The target was a TfoX/Sxy family protein from Bacteroidota.

Target sequence: MAYDLNLANKVREYLTEATALEVQEKTMFGGIAFLVDGKMCVNVSGEHLMCRIDPKQADQLNKRSGVEPMVMRGRKLDGYCLVNFDGYKDKKDLEFWIDACLKFNHLAERSKKK

Starting minibinder sequence: HRMTKDEVVAYVESLLRARAKPGRSVLAVAARKDGEWRIQANVYDAGGTPTLTKNFVVADLDDARAVIAEVIARARIQ

Modelled complex:
């Protein structure tokens, strides 16, 4: 398995409670991605939570416990926080991260399929 | 009889299991909010790839069980 099934289920449960919007699941990014209203919202890969968040909030969010650098091809990706177990182990922290993802999701551009 | 969360999840999963092809996994989650059940019903292939994701809402009333059964019966589960 490329991702933690228990973490994915906790994400799934909270998303179902937190939004009435359509949630889709797709295998992507080496794990399972949750798309909300057709837009990538949060991904579970290994034991990490990959959070799509408001880039304007990145400096504040990166200061939180358990946030690791998200780097692609040697460059830091703005608008994403990679959160390890210490960052989401408590229910309140997991819900905080998913709420941050949902808050940005209303503003995010749709995923391109081309 | 009003259903609990655990009863909703177990019931949805039983309906999915009865129709899913052998080797498929089924999973449901539910939350009660604002007088409604928000439900996601899922089926995955043997490799863990989603083959069905069905989101729906059912009023938290005495007929919720019958309504859930009707929604799942209309879903394309192979």
């Amino acid at each position: 398995m490329a991702y933690d099934l228990n973490l994915a289920n906790k994400v799934r449960e909270y998303l179902t409670e937190a939004t009435a919007l359509e949630v889709q699941e797709k295998t992507m990014f080496g794990g399972i991605a949750f798309l909300v209203d057709g837009k990538m919202c949060v991904n579970v890969s290994g034991e990490h939570l990959m959070c799509r968040i408001d880039p304007k909030q990145a400096d504040q969010l990166n200061k939180r416990s358990g946030v690791e650098p998200m780097v692609m091809r040697g460059r830091k990706l703005d608008g994403y926080c990679l959160v390890n177990f210490d960052g989401y182990k408590d229910k309140k922290d997991l819900e905080f991260w998913i709420d941050a993802c949902l808050k940005f999701n209303h503003l995010a551009e749709r995923s391109k399929k081309k | 009889h009003r259903m609990t969360k655990d009863e909703v999840v177990a019931y949805v999963e039983s309906l999915l299991r009865a129709r899913a092809k052998p080797g498929r996994s089924v999973l449901a989650v539910a939350a009660r909010k604002d007088g409604e059940w928000r439900i996601q019903a899922n089926v995955y292939d043997a490799g863990g790839t989603p083959t069905l994701t069905k989101n729906f809402v059912v009023a938290d009333l005495d007929d919720a069980r019958a309504v859930i059964a009707e929604v799942i019966a209309r879903a394309r589960i192979q």

Every structure and binding effect described here was predicted by computation, not measured.

Upon the first edit, alanine in place of the binder's Leu27, the complex was predicted to form far less readily. Leucine, on the first strand, had rested against Arg12 in a target helix, whereas alanine made no lasting contact. A methyl group was presumably too short to meet the arginine's hydrocarbon stem. The starting design remained the incumbent.

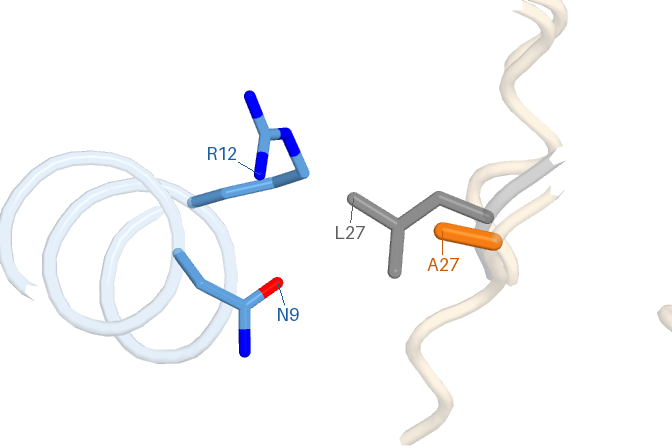
Alanine (new side chain, orange) in place of Leu27 (old, gray), beside target Asn9 and Arg12 (blue). The close-ups each come from a single predicted structure, whose polar contacts are dashed; the description keeps to bonds found in a majority of the models.

The next step put glutamate in place of Ala46, serine in place of Gly47 and glutamate in place of Asp62: predicted binding held steady. These loop positions had no stable hold on the target before or after, and the edits were dropped.

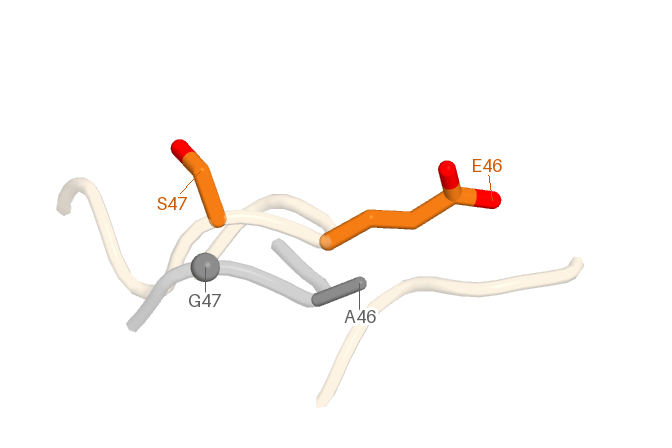
Glutamate in place of Ala46 and serine in place of Gly47, with no target residue close enough to draw.

Against the incumbent, a variant with glutamate in place of Asp6, serine in place of Thr53 and alanine in place of Ala71's predecessor, valine, was computed to be better. Threonine, on the third strand, had only grazed target Val23 and Glu25; serine lay against target Gln24 and hydrogen-bonded to the Glu25 backbone. Binder Asn42 also gained a hydrogen bond to Glu25, and Asn55 a contact with target Glu22. Helical positions 6 and 71 made no steady contact, although no variant isolated any edit. All three were carried forward.

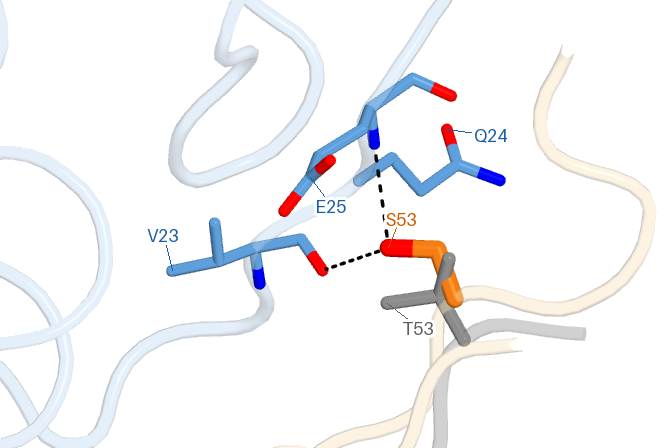
Serine in place of Thr53, with target Val23, Gln24 and Glu25.

Glutamine in place of Asn42, threonine in place of Ser53 and histidine in place of Asn55 were modelled as a probable large impairment. Positions 42 and 53 still touched target Glu25 but lost their hydrogen bonds to it. Histidine bonded to the target backbone at Thr19 and Leu21 instead of Leu21 and Val23, and binder loop residues 48 to 50 released target Tyr3, Thr27 and Ile32. Histidine's broader contacts apparently could not offset the losses.

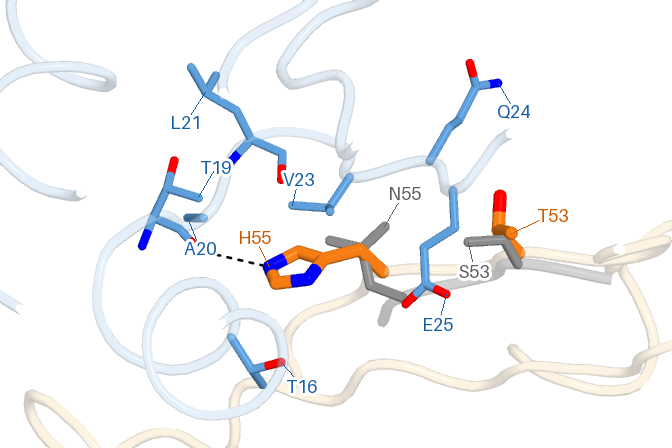
Histidine in place of Asn55 and threonine in place of Ser53, with target residues including Thr19, Leu21, Val23 and Glu25.

With alanine in place of Gln40, asparagine in place of Gly47 and aspartate in place of Asn55, the complex was expected to form far less readily. No reliable bound arrangement emerged. In the incumbent, Gln40 touched target Arg12, and Asn55 bonded to the target backbone. Aspartate cannot donate hydrogen bonds as an amide does, which may have contributed.

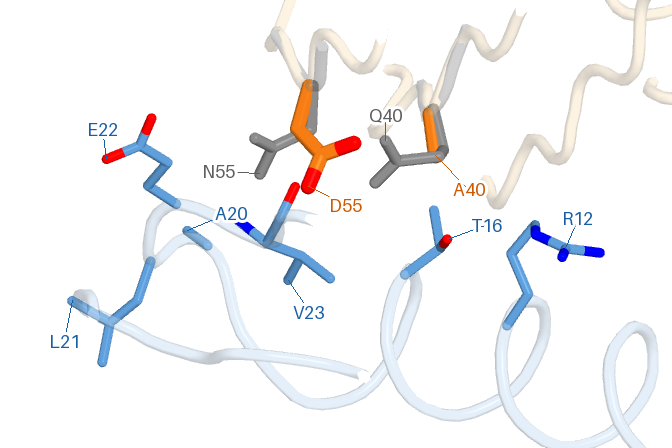
Aspartate in place of Asn55 and alanine in place of Gln40, overlaid on the earlier pose near target Arg12, Leu21 and Val23.

The following step put serine in place of Asn55: predicted binding improved over the incumbent. Serine gave up the bond to target Leu21 and the contact with Glu22, but kept the hydrogen bond to the Val23 backbone and now nestled against that residue. A short hydroxyl side chain seemed to fit the target strand better. The edit was kept.

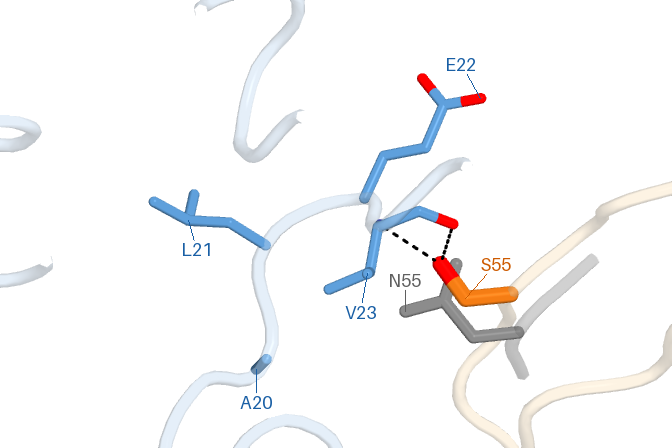
Serine in place of Asn55, with target Ala20, Leu21, Glu22 and Val23.

Compared with this new incumbent, valine in place of Ala31, leucine in place of Arg38 and arginine in place of Lys54 gave far worse predicted binding. The variant could not be placed with confidence. Ala31 had sat against target Thr16 and Glu17, while Arg38 bonded to the Glu17 backbone near the helix's end. Valine may have crowded the helix, and leucine's side chain could not supply that bond.

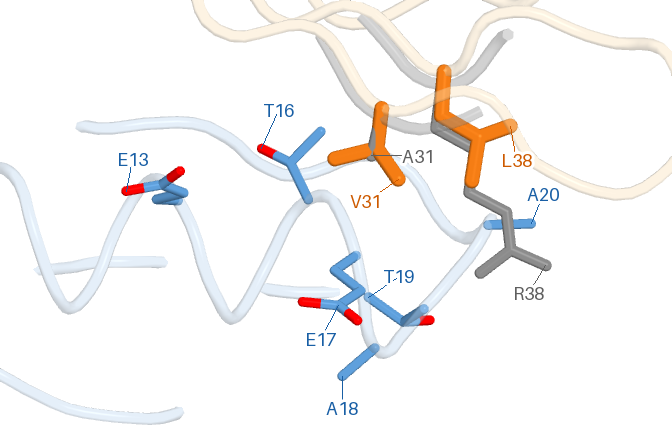
Leucine in place of Arg38 and valine in place of Ala31, with target Glu13 and Thr16 through Ala20.

Glycine in place of Arg76 probably made no difference to modelled binding. Neither residue engaged the target from this loop, and the incumbent stayed.

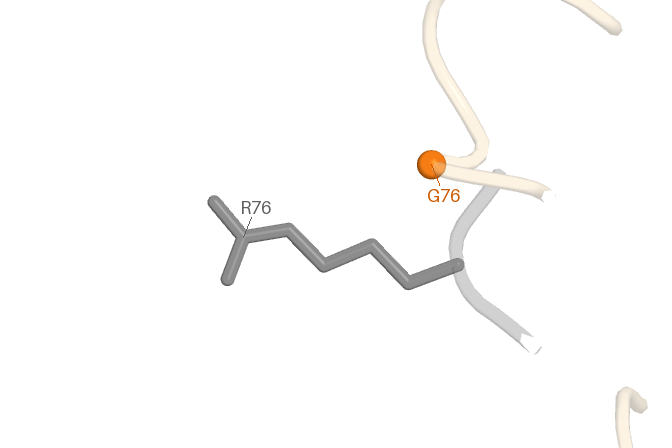
Glycine in place of Arg76, with no target residue near enough to show.

Upon introducing asparagine in place of Val29, leucine in place of Ile39 and isoleucine in place of Gln78, the complex was predicted to form less readily. Valine had covered target Arg12, Glu13 and Thr16; asparagine lost Arg12, perhaps because a polar amide suited that side chain's stem poorly. Positions 39 and 78 had little or no contact. Despite gains elsewhere, binder Arg38 and Val57 parted from target Thr16 and Ala20, respectively.

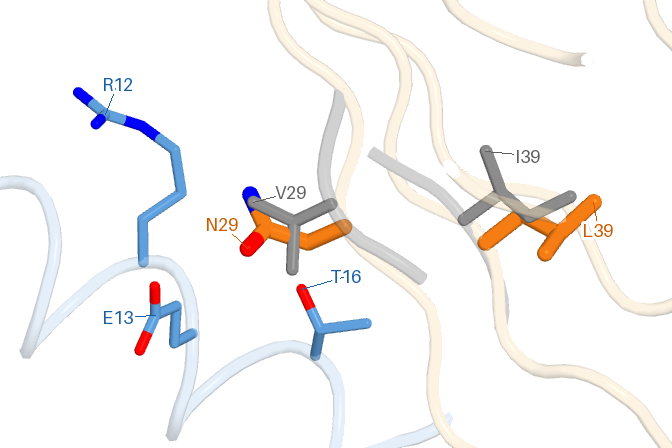
Asparagine in place of Val29 and leucine in place of Ile39, with target Arg12, Glu13 and Thr16.

Next came aspartate in place of Glu36, alanine in place of Ser55 and glutamate in place of Gln78: predicted binding deteriorated sharply. Lacking the hydroxyl, alanine lost the bond to the target's Val23 backbone and merely brushed the surface. That was a plausible cause, since the other positions scarcely met the target, but it was not tested alone.

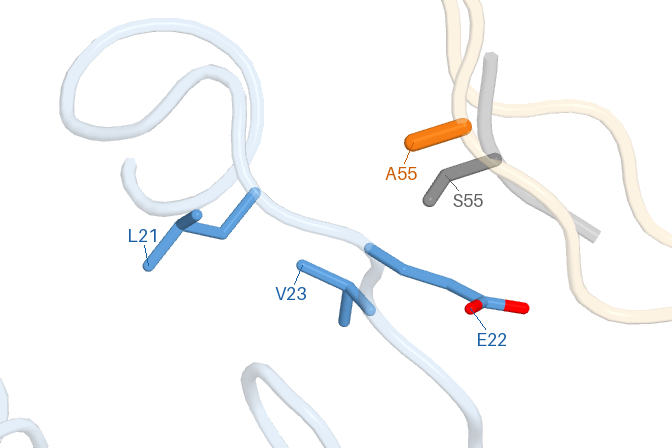
Alanine in place of Ser55, with target Leu21, Glu22 and Val23.

Relative to the incumbent, aspartate in place of Glu36, methionine in place of Arg38 and asparagine in place of Gln78 were computed to be far worse. No dependable complex was found. Methionine retained much of arginine's length without its charge or hydrogen-bond donors, again suggesting a role for the bond to target Glu17.

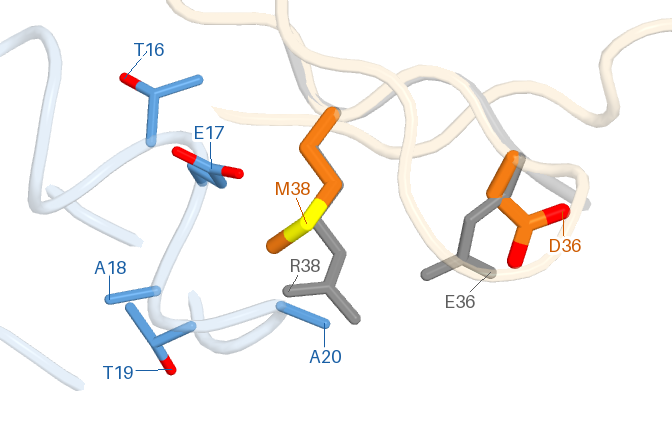
Methionine in place of Arg38 and aspartate in place of Glu36, overlaid on the earlier pose beside target Thr16 through Ala20.

Glutamine in place of Leu27, histidine in place of Gln40 and methionine in place of Tyr44 were, by prediction, probably neutral together. Methionine forfeited tyrosine's hydrogen bonds to target Arg12 and Glu25, but glutamine lay along Arg12 and bonded to it, while histidine bonded to Glu25. Both charged residues thus found new partners, possibly in compensation. The edits were not adopted.

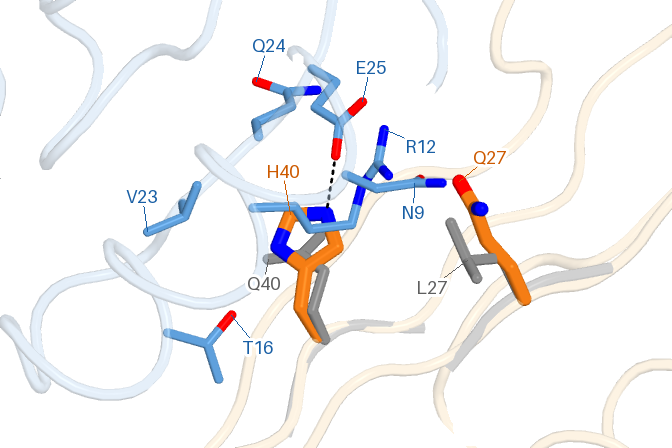
Histidine in place of Gln40 and glutamine in place of Leu27, with target residues including Arg12, Val23 and Glu25.

With aspartate in place of Leu27, aspartate in place of Ser53 and tyrosine in place of Lys54, the complex was expected to form far less readily. Its geometry was uncertain. Aspartate at 27 offered target Arg12 an opposite charge but little nonpolar surface, and at 53 it may have repelled target Glu25.

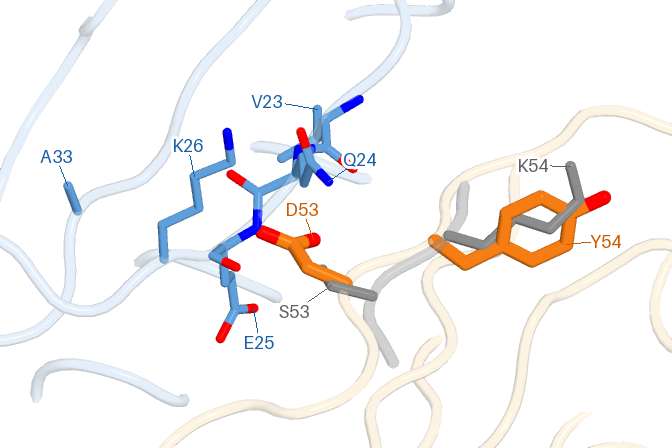
Aspartate in place of Ser53 and tyrosine in place of Lys54, overlaid on the earlier pose near target Val23 through Lys26.

Another step put histidine in place of Gln40, tyrosine in place of Ser53 and phenylalanine in place of Val57: computed binding deteriorated greatly. Tyrosine bonded to the target backbone at Val23 rather than Glu25, and binder Asn42 lost its Glu25 bond. Position 40 left target Arg12, while 57 still met target Ala20. The added bulk may have shifted the binder's sheet.

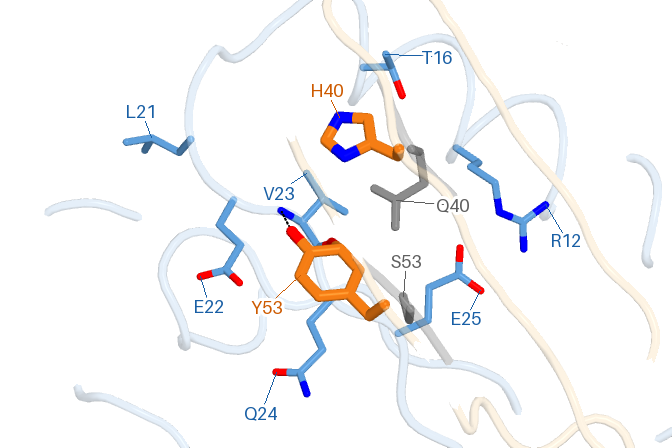
Tyrosine in place of Ser53 and histidine in place of Gln40, with target Arg12, Thr16 and Leu21 through Glu25.

Against the incumbent, arginine in place of Glu36 was predicted to be equivalent. Glutamate had only skimmed target Ala20, and arginine found no steady partner, so charge seemed unimportant here. Glu36 was retained.

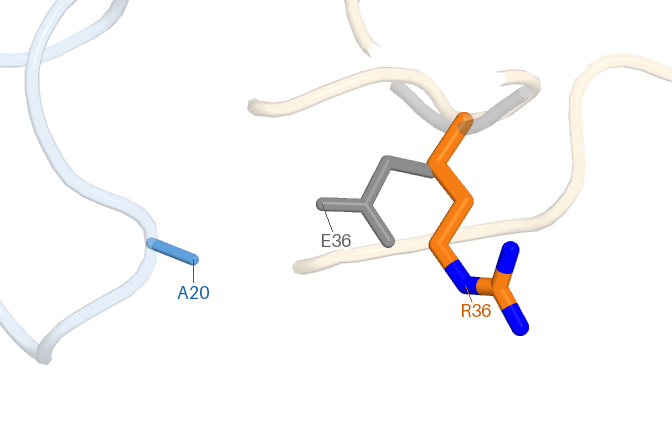
Arginine in place of Glu36, with target Ala20.

Phenylalanine in place of Tyr44 probably left modelled binding unchanged. Removing the hydroxyl erased hydrogen bonds to target Arg12 and Glu25, and binder Gln40 lost its bond to the target's Val23 backbone. Such bonds may barely have repaid the cost of displacing water. The incumbent stood.

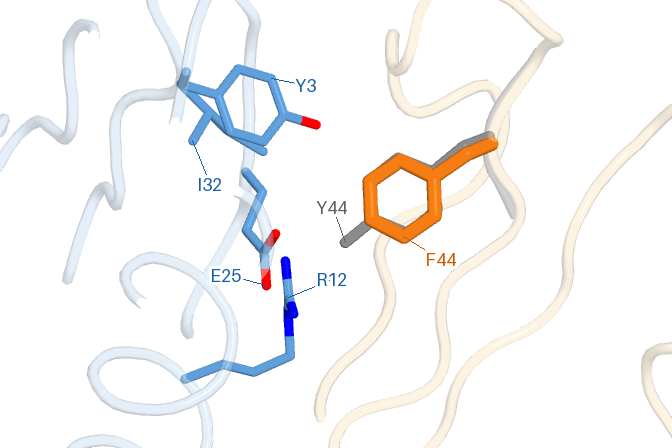
Phenylalanine in place of Tyr44, with target Tyr3, Arg12, Glu25 and Ile32.

Upon introducing lysine in place of Leu27, alanine in place of Val29 and alanine in place of Tyr44, the complex was predicted to form far less readily. Lysine hardly reached target Arg12, consistent with repulsion between like charges. Position 29 kept its partners with a smaller side chain, while 44 lost contact. Their separate effects remained unresolved.

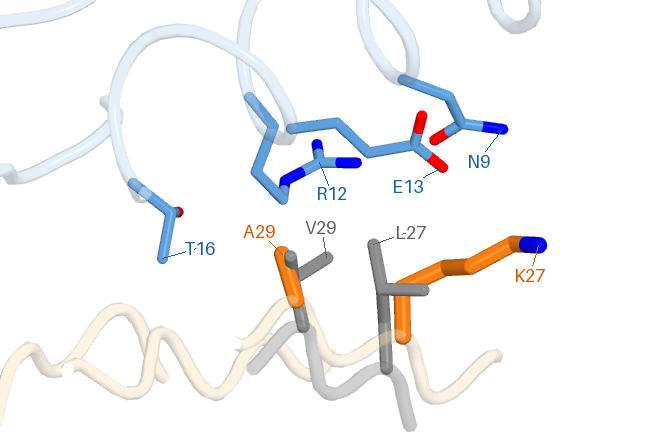
Alanine in place of Val29 and lysine in place of Leu27, with target Asn9, Arg12, Glu13 and Thr16.

Then came asparagine in place of Leu27, arginine in place of Lys33 and lysine in place of Asn42: predicted binding fell far below the incumbent's. No trustworthy pose resulted. Asparagine may have covered target Arg12 poorly, and lysine, though opposite in charge to target Glu25, may have been too long to reproduce Asn42's hydrogen bond.

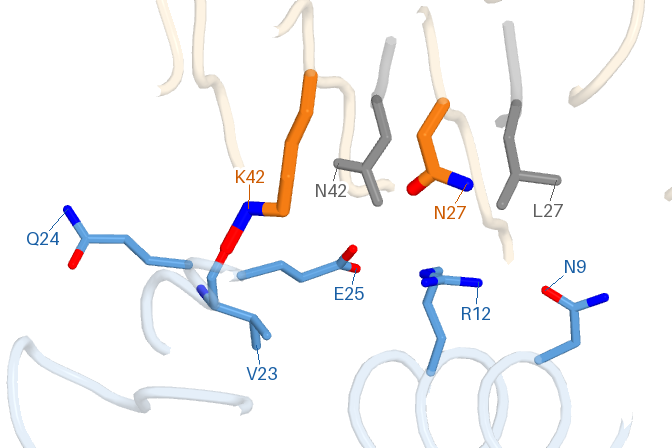
Lysine in place of Asn42 and asparagine in place of Leu27, with target residues including Arg12 and Glu25.

The best design carried glutamate in place of Asp6, serine in place of both Thr53 and Asn55, and alanine in place of Val71. It was predicted to bind far better than the start, through a confidently modelled interface.

Final sequence: HRMTKEEVVAYVESLLRARAKPGRSVLAVAARKDGEWRIQANVYDAGGTPTLSKSFVVADLDDARAVIAEAIARARIQ

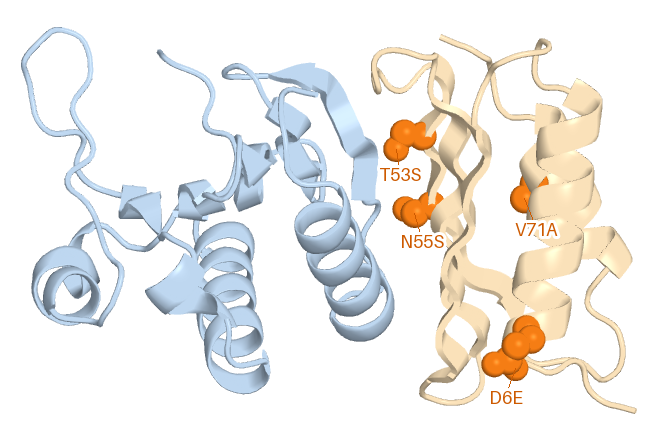
The final complex, with the target pale blue, the binder pale orange and side chains differing from the start as orange spheres.

The predictions favored a binder sheet spanning the target's helix and neighbouring strand. Against the helix, from Arg12 to Glu17, they favored the binder's nonpolar Leu27, Val29 and small Ala31, with Arg38 bonding to the backbone near its end. Along target Val23 to Glu25, they favored short hydrogen-bonding side chains: serine at binder positions 53 and 55, and asparagine at 42. Only the preferences at 27 and 55 rested on single edits.

The hydroxyl of binder Tyr44 appeared dispensable, glutamine at 27 was tolerated in one combination, and peripheral charge changes alone offered nothing. The predictions argued against alanine at 27 and, less certainly because the edits were grouped, against charge at 27, asparagine at 27 or 29, loss of Arg38, longer side chains at 42, bulky or acidic ones at 53 and 55, and removal of the hydroxyl at 55.